A surface of exposed strands, helices and loops sets a binder a mixed chemical problem: backbone groups need hydrogen-bond partners, nonpolar side chains favor cover, and charged groups need water or an opposite charge. The site considered here, on coenzyme PQQ synthesis protein D (PqqD) from Clostridium, has all three features.

Target sequence: MNKSNDFKIKLNLNCEVIRNLEIDDADIDGEKVMMDIENGKYYALNEVGSKIWELTKDKIKINDIINVLLSEYEVGEEQCRESTMNFIERLYNDDLIKIA

Starting minibinder, 84 residues: RRRRPRFFSDDDPDEEEILVMSLEDAADLLVTDFGVPPDLAHAMVDARRQGASRAELRRYARRFFRLVGRQGRRRVRAADRARQ

Folding the sequences together gives this model.
Amino acid sequence: MNKSNDFKIKLNLNCEVIRNLEIDDADIDGEKVMMDIENGKYYALNEVGSKIWELTKDKIKINDIINVLLSEYEVGEEQCRESTMNFIERLYNDDLIKIA
Amino acid sequence: RRRRPRFFSDDDPDEEEILVMSLEDAADLLVTDFGVPPDLAHAMVDARRQGASRAELRRYARRFFRLVGRQGRRRVRAADRARQ
Repeated sequence: MNKSNDFKIKLNLNCEVIRNLEIDDADIDGEKVMMDIENGKYYALNEVGSKIWELTKDKIKINDIINVLLSEYEVGEEQCRESTMNFIERLYNDDLIKIA
Repeated sequence: RRRRPRFFSDDDPDEEEILVMSLEDAADLLVTDFGVPPDLAHAMVDARRQGASRAELRRYARRFFRLVGRQGRRRVRAADRARQ
């Protein structure tokens, strides 16, 4: 079986993550964009996604990302946790974020 | 003290937290909407198709983003508002 498409590990709140430094990014009109030229992909993040991307420029626990978002956004704890975890997993699966 | 903005919203389909597109489509968008020089956009796409090194491709991407970031901050937009 080809392992290149195997699921990555399941992330949890205690994982520390950092954005992939090999991905070039920029700020366009207050939102983050990223280019994965090797895989031919361009990504654009909305305001909340851009906030998460900025928080991961240095190593950070996922739980700490969630706590920052709870303090800065009007959102319930459960919704914030679930949506943030799903978003981070999407970034992780595309190698935009690494486990530090 | 800042007002808290809304978190991810289901009611705004244009508020997808992450949009993904091919590099070719993104180059077209950057040329059309952000005024990136077409020659630079074509050179980047062509270099990738020809198997250019990772370092070379990243130099194109950084130059792209430098130009777009400058235009996105919109000194032109501020000048247009001042004239109106």

Each candidate makes one substitution in the baseline, the best design so far, and replaces it only by ranking higher. All structures and outcomes reflect how a prediction model sees the interface, and none comes from an experiment.

## Candidate 1: R6K

Does R6K, exchanging one positive side chain for another in the binder's opening loop, matter?

Result: The ranking is about the same. Both residues only graze target Val48 and Tyr73, so there seems little to gain or lose.

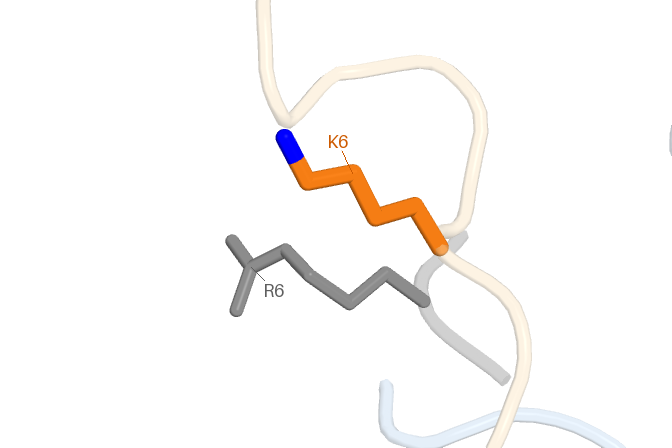
R6K, with the old side chain gray and the new one orange; target residues, blue in other close-ups, are too distant to be drawn. Here and below, any dashes link polar atoms that lie close in one sampled model; a bond that most other predictions lack is treated as absent in the text.

## Candidate 2: D80M

What happens when D80M replaces an acid in the binder's fourth helix with a flexible, nonpolar side chain?

Result: Computed binding goes up, and D80M enters the baseline. Asp80 has no steady partner, whereas Met80 rests against Tyr42 and Ala44 on a target strand, plausibly shielding them from water. Nearby, binder Val76 meets target Val33, and binder Arg77 forms a salt bridge with target Glu31.

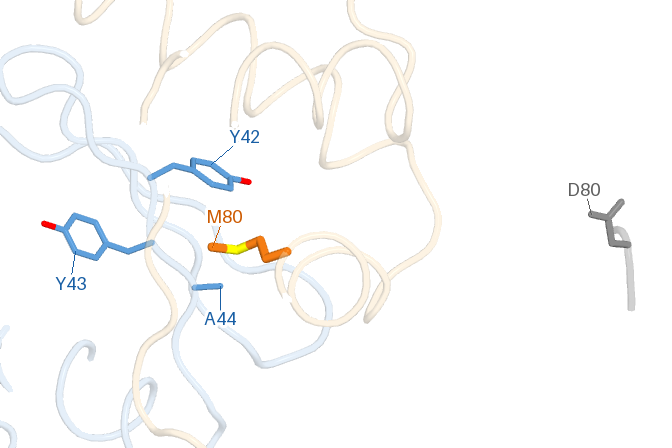
D80M beside target Tyr42, Tyr43 and Ala44, with the old binder overlaid on the new pose.

## Candidate 3: M80R

How does M80R fare, keeping this side chain long but making it positive?

Result: It ranks lower, so Met80 stays. Arg80 loses the packing against target Tyr42 and Ala44 and finds no lasting replacement. Length alone appears insufficient when the side chain ends in a charge.

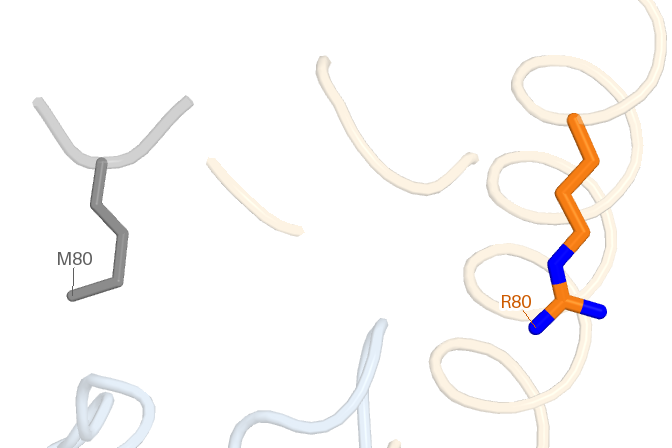
M80R, with the old binder overlaid on the new pose and no target residue near enough to draw.

## Candidate 4: M80A

And M80A, which keeps the position nonpolar but makes it small?

Result: The modelled interaction gets weaker. Alanine's methyl group makes no steady contact with the target. Together, the four residues seen here suggest that covering target Tyr42 and Ala44 takes both reach and nonpolar character.

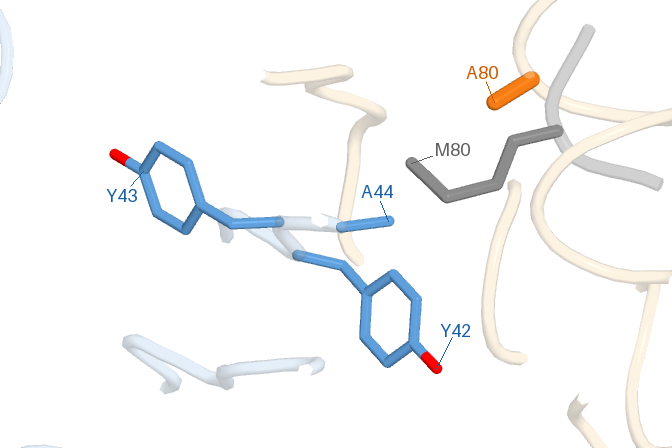
M80A near target Tyr42, Tyr43 and Ala44.

## Candidate 5: P5R

What does P5R do by trading a rigid proline in the opening loop for arginine?

Result: Computed binding holds about level. Arg5 retains proline's contacts with target Tyr73 and Glu74 and adds salt bridges to Glu47 and Glu72. Binder Phe8, however, leaves target Val48, Ile52 and Phe87, which may offset any gain.

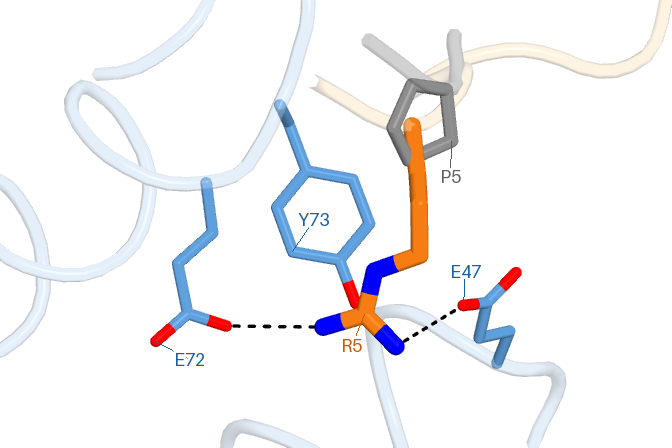
P5R with target Glu47, Glu72 and Tyr73.

## Candidate 6: E17S

E17S removes a negative charge just before the binder's strand; what follows?

Result: The substitution is predicted to be tolerated. The salt bridge to target Arg90 disappears, but serine keeps the backbone hydrogen bond with Asn46 and the contact with Phe87. That charge pair therefore looks dispensable.

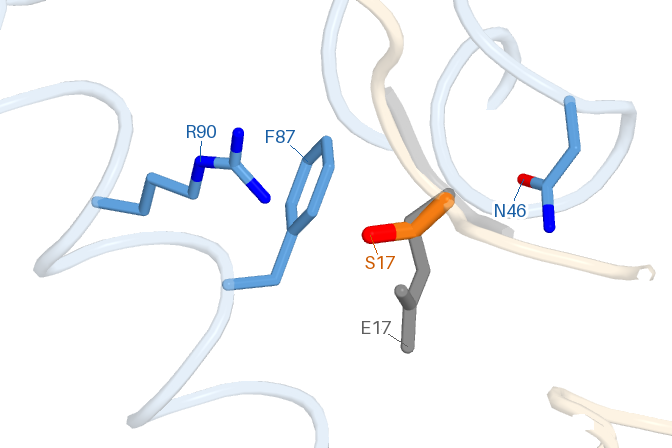
E17S with target Asn46, Phe87 and Arg90.

## Candidate 7: M21F

How does the binder's strand take the aromatic ring introduced by M21F?

Result: The change is predicted to be damaging. Both residues lie against target Tyr42 and share a backbone hydrogen bond with it, so the contacts do not explain the drop. A rigid ring may fit less comfortably than flexible methionine.

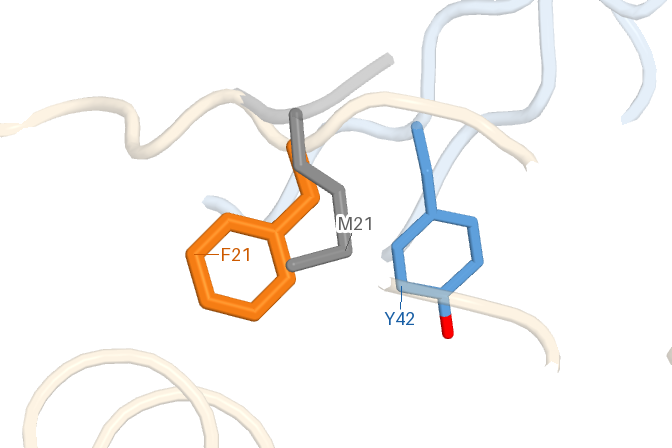
M21F beside target Tyr42.

## Candidate 8: I18M

What comes of I18M, which gives the same strand a longer, unbranched side chain?

Result: It ranks alongside the baseline. Met18 keeps isoleucine's target partners, Tyr43, Leu45 and Phe87, and also reaches Arg90, Leu91 and Leu96. Touching more residues brings no evident benefit, perhaps because ordering a flexible chain has a cost.

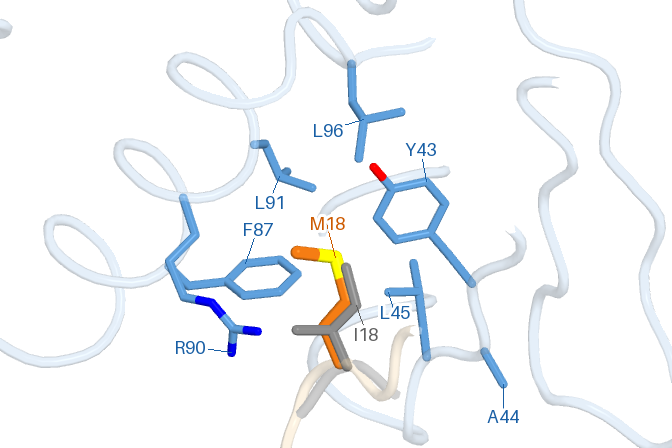
I18M among target Tyr43, Leu45, Phe87, Arg90, Leu91 and Leu96.

## Candidate 9: L23S

What if L23S puts a small polar residue in the binder's first helix?

Result: Computed binding goes down. Leu23 sits against target Met35 and Gly40. Serine preserves the backbone hydrogen bond with Gly40 but packs against target Tyr42 instead, while binder Met21 loses its own packing there. Reduced nonpolar cover, particularly over Met35, is a likely cause.

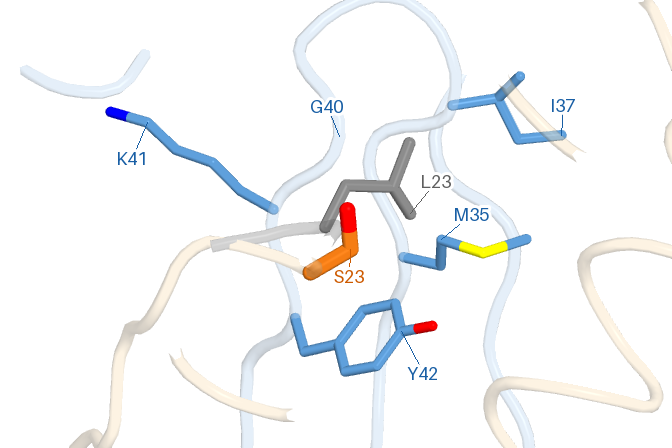
L23S with target Met35, Ile37, Gly40 and Tyr42.

## Candidate 10: A26V

One turn along that helix, what is the effect of A26V, adding two methyl groups?

Result: The candidate ranks far higher and becomes the baseline. Alanine and valine both touch target Tyr42, so valine may simply fill the space beside the ring more snugly. Elsewhere, binder Glu15 and Glu16 gain contact with target Asn46, and binder Phe8 shifts partners. These contacts do not clearly account for so large a gain.

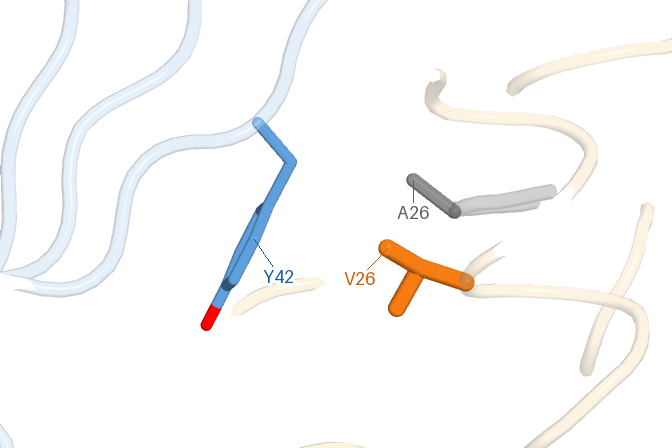
A26V beside target Tyr42.

## Candidate 11: P5E

Back in the opening loop, how does an acid fare in P5E?

Result: The modelled interaction is essentially unchanged. Proline's packing against target Tyr73 and backbone hydrogen bond with Glu74 give way to a glancing contact with Glu74. With proline, arginine and glutamate all ranking alike, this position appears permissive.

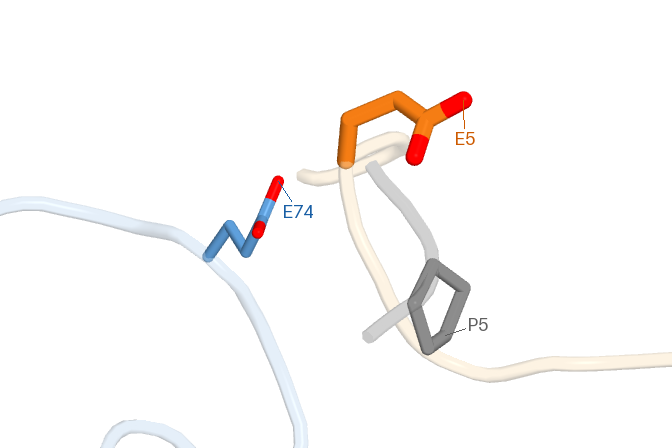
P5E near target Glu74, with the old binder overlaid on the new pose.

## Candidate 12: F7W

Does F7W, enlarging an aromatic ring in that loop, shift the ranking?

Result: It hardly moves. Tryptophan covers the same target patch as phenylalanine, including Val48, Leu69, Tyr73 and Val75, though a backbone hydrogen bond with Glu74 is lost. The larger ring finds no new partner.

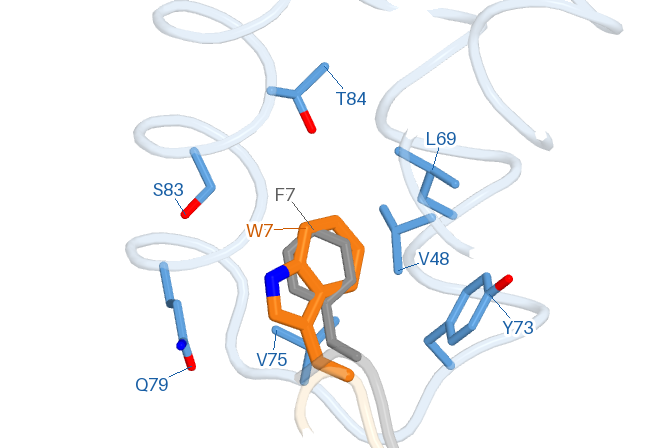
F7W with target Val48, Leu69, Tyr73, Val75 and Ser83.

## Candidate 13: R73K

In the fourth helix, what does R73K change by swapping a guanidinium group for an amine?

Result: Computed binding stays much the same. Lysine reproduces arginine's contacts with target Ile28, Asp29, Val33 and Leu45, along with its salt bridge to Glu31. The two long, positive side chains seem interchangeable here.

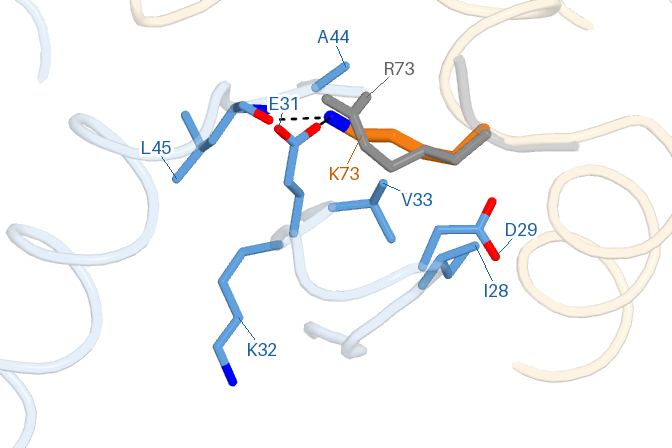
R73K with target Ile28, Asp29, Glu31, Val33 and Leu45.

## Candidate 14: R62Y

What happens when R62Y places a ring and hydroxyl on the binder's third helix?

Result: The predicted effect is neutral. Arg62 has no steady target contact in this baseline, while tyrosine leans on target Asp24 and hydrogen-bonds to the backbone of Asp25. Such polar contacts may only repay the cost of displacing water.

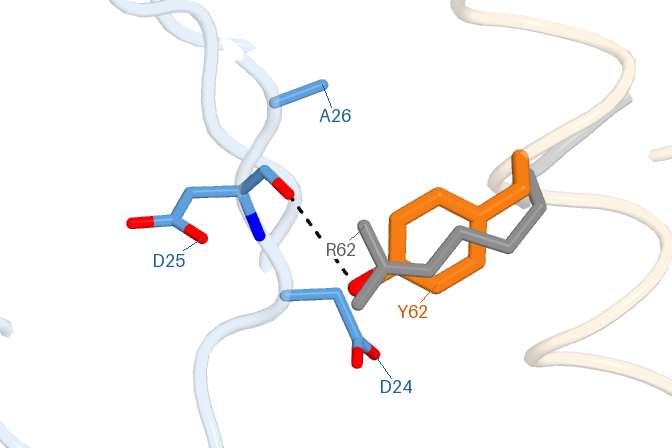
R62Y with target Asp24, Asp25 and Ala26.

## Candidate 15: R62N

How does a short, neutral amide compare there, in R62N?

Result: The candidate ranks about level with the baseline. Neither asparagine nor arginine holds on to the target, suggesting that position 62 contributes little in this setting.

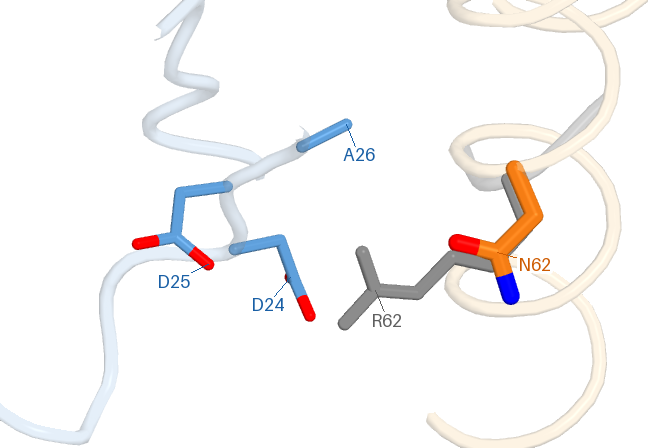
R62N near target Asp24, Asp25 and Ala26.

## Candidate 16: F7Q

What follows when F7Q replaces a ring in the opening loop with a polar amide?

Result: This is predicted to be tolerated. Gln7 gives up phenylalanine's broad packing and merely brushes target Val48 and Tyr73. Its neighbors may compensate: binder Phe8 now contacts both, and binder Arg6 settles against Tyr73.

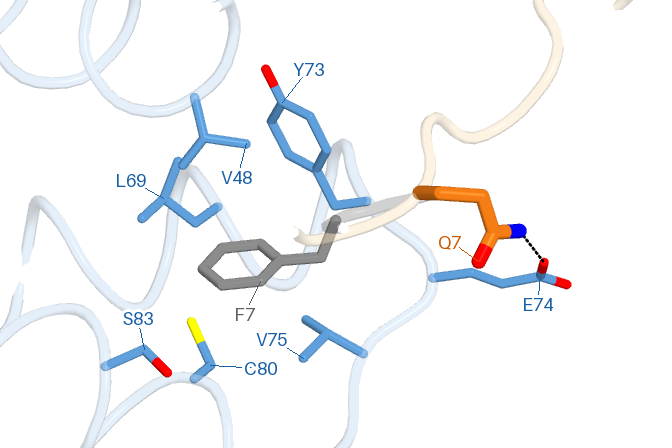
F7Q with target Val48, Leu69, Tyr73, Glu74 and Val75.

## Candidate 17: R4N

Does R4N, shortening and neutralizing another side chain in this loop, make a difference?

Result: Little changes in computed binding. Asn4 still touches target Tyr73 but loses arginine's contact with Glu72 and its hydrogen bonds to the backbones of Leu70 and Tyr73. These bonds near the binder's end apparently count for little.

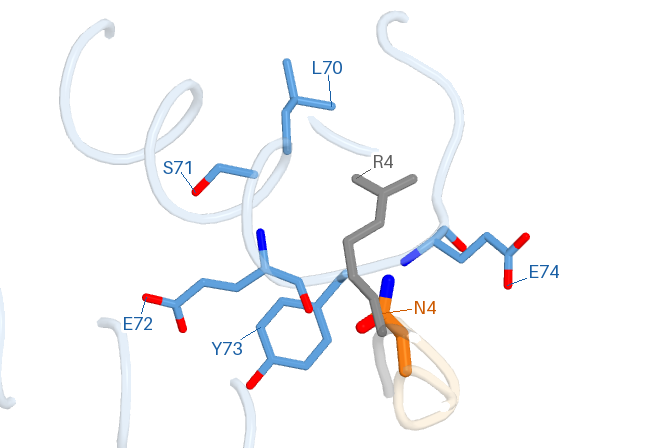
R4N with target Leu70, Glu72 and Tyr73.

## Candidate 18: V20A

How does the binder's strand respond when V20A trims a side chain?

Result: The modelled interaction keeps roughly its strength. Alanine loses valine's contact with target Lys41 but remains against Tyr43, so the extra bulk seems optional.

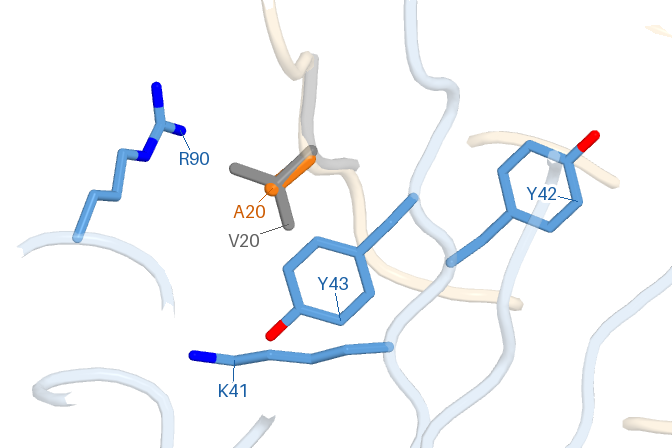
V20A with target Lys41, Tyr42, Tyr43 and Arg90.

## Candidate 19: R73S

What does R73S do by putting a small, uncharged residue in the fourth helix?

Result: It is predicted to be advantageous and joins the baseline. Ser73 gives up several contacts, including the salt bridge to target Glu31, but stays against Ile28, keeps the hydrogen bond to Asp29 and adds one to Ile28's backbone. Binder Arg77 now pairs with Glu31 and touches target Asn46. Serine may leave more room for this arrangement than either arginine or lysine.

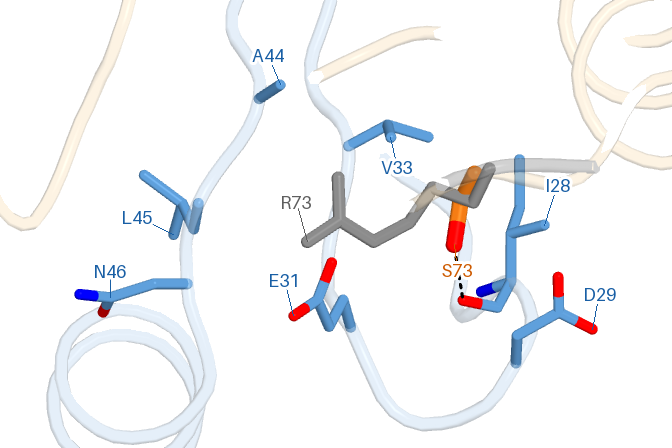
R73S with target Ile28, Asp29, Glu31 and Asn46.

## What the predictions favor

The best design carries A26V/R73S/D80M. It ranks far higher than the start, and its interface is predicted with confidence.

Final sequence: RRRRPRFFSDDDPDEEEILVMSLEDVADLLVTDFGVPPDLAHAMVDARRQGASRAELRRYARRFFRLVGRQGSRRVRAAMRARQ

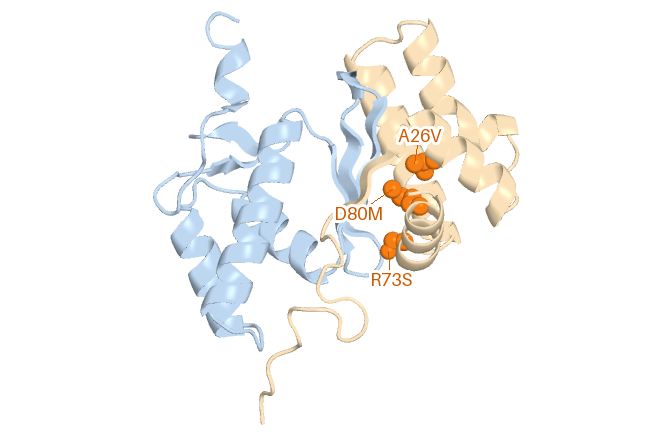
The final complex, with the target pale blue, the binder pale orange and the side chains of A26V/R73S/D80M as orange spheres.

The modelled interface rests on backbone pairing: binder residues 17, 19, 21 and 23 hydrogen-bond with target Asn46, Ala44, Tyr42 and Gly40, respectively. Around this strand, the predictions favor well-fitted nonpolar side chains: leucine at binder position 23 over target Met35, valine at 26 against Tyr42, and methionine at 80 across Tyr42 and Ala44. Position 18 accepts isoleucine or methionine. Binder Phe65 also covers a broad patch, although no candidate tests it.

Beside target Ile28 and Asp29, the predictions prefer serine at binder position 73 to a long, positive residue, with binder Arg77 supplying the charge for target Glu31. They are largely indifferent to the single substitutions tried in the opening loop and at positions 17, 20 and 62, even when contacts are added. The choices they suggest avoiding in the binder are phenylalanine in place of Met21, serine at 23, alanine at 26, and a charged or very short side chain at 80.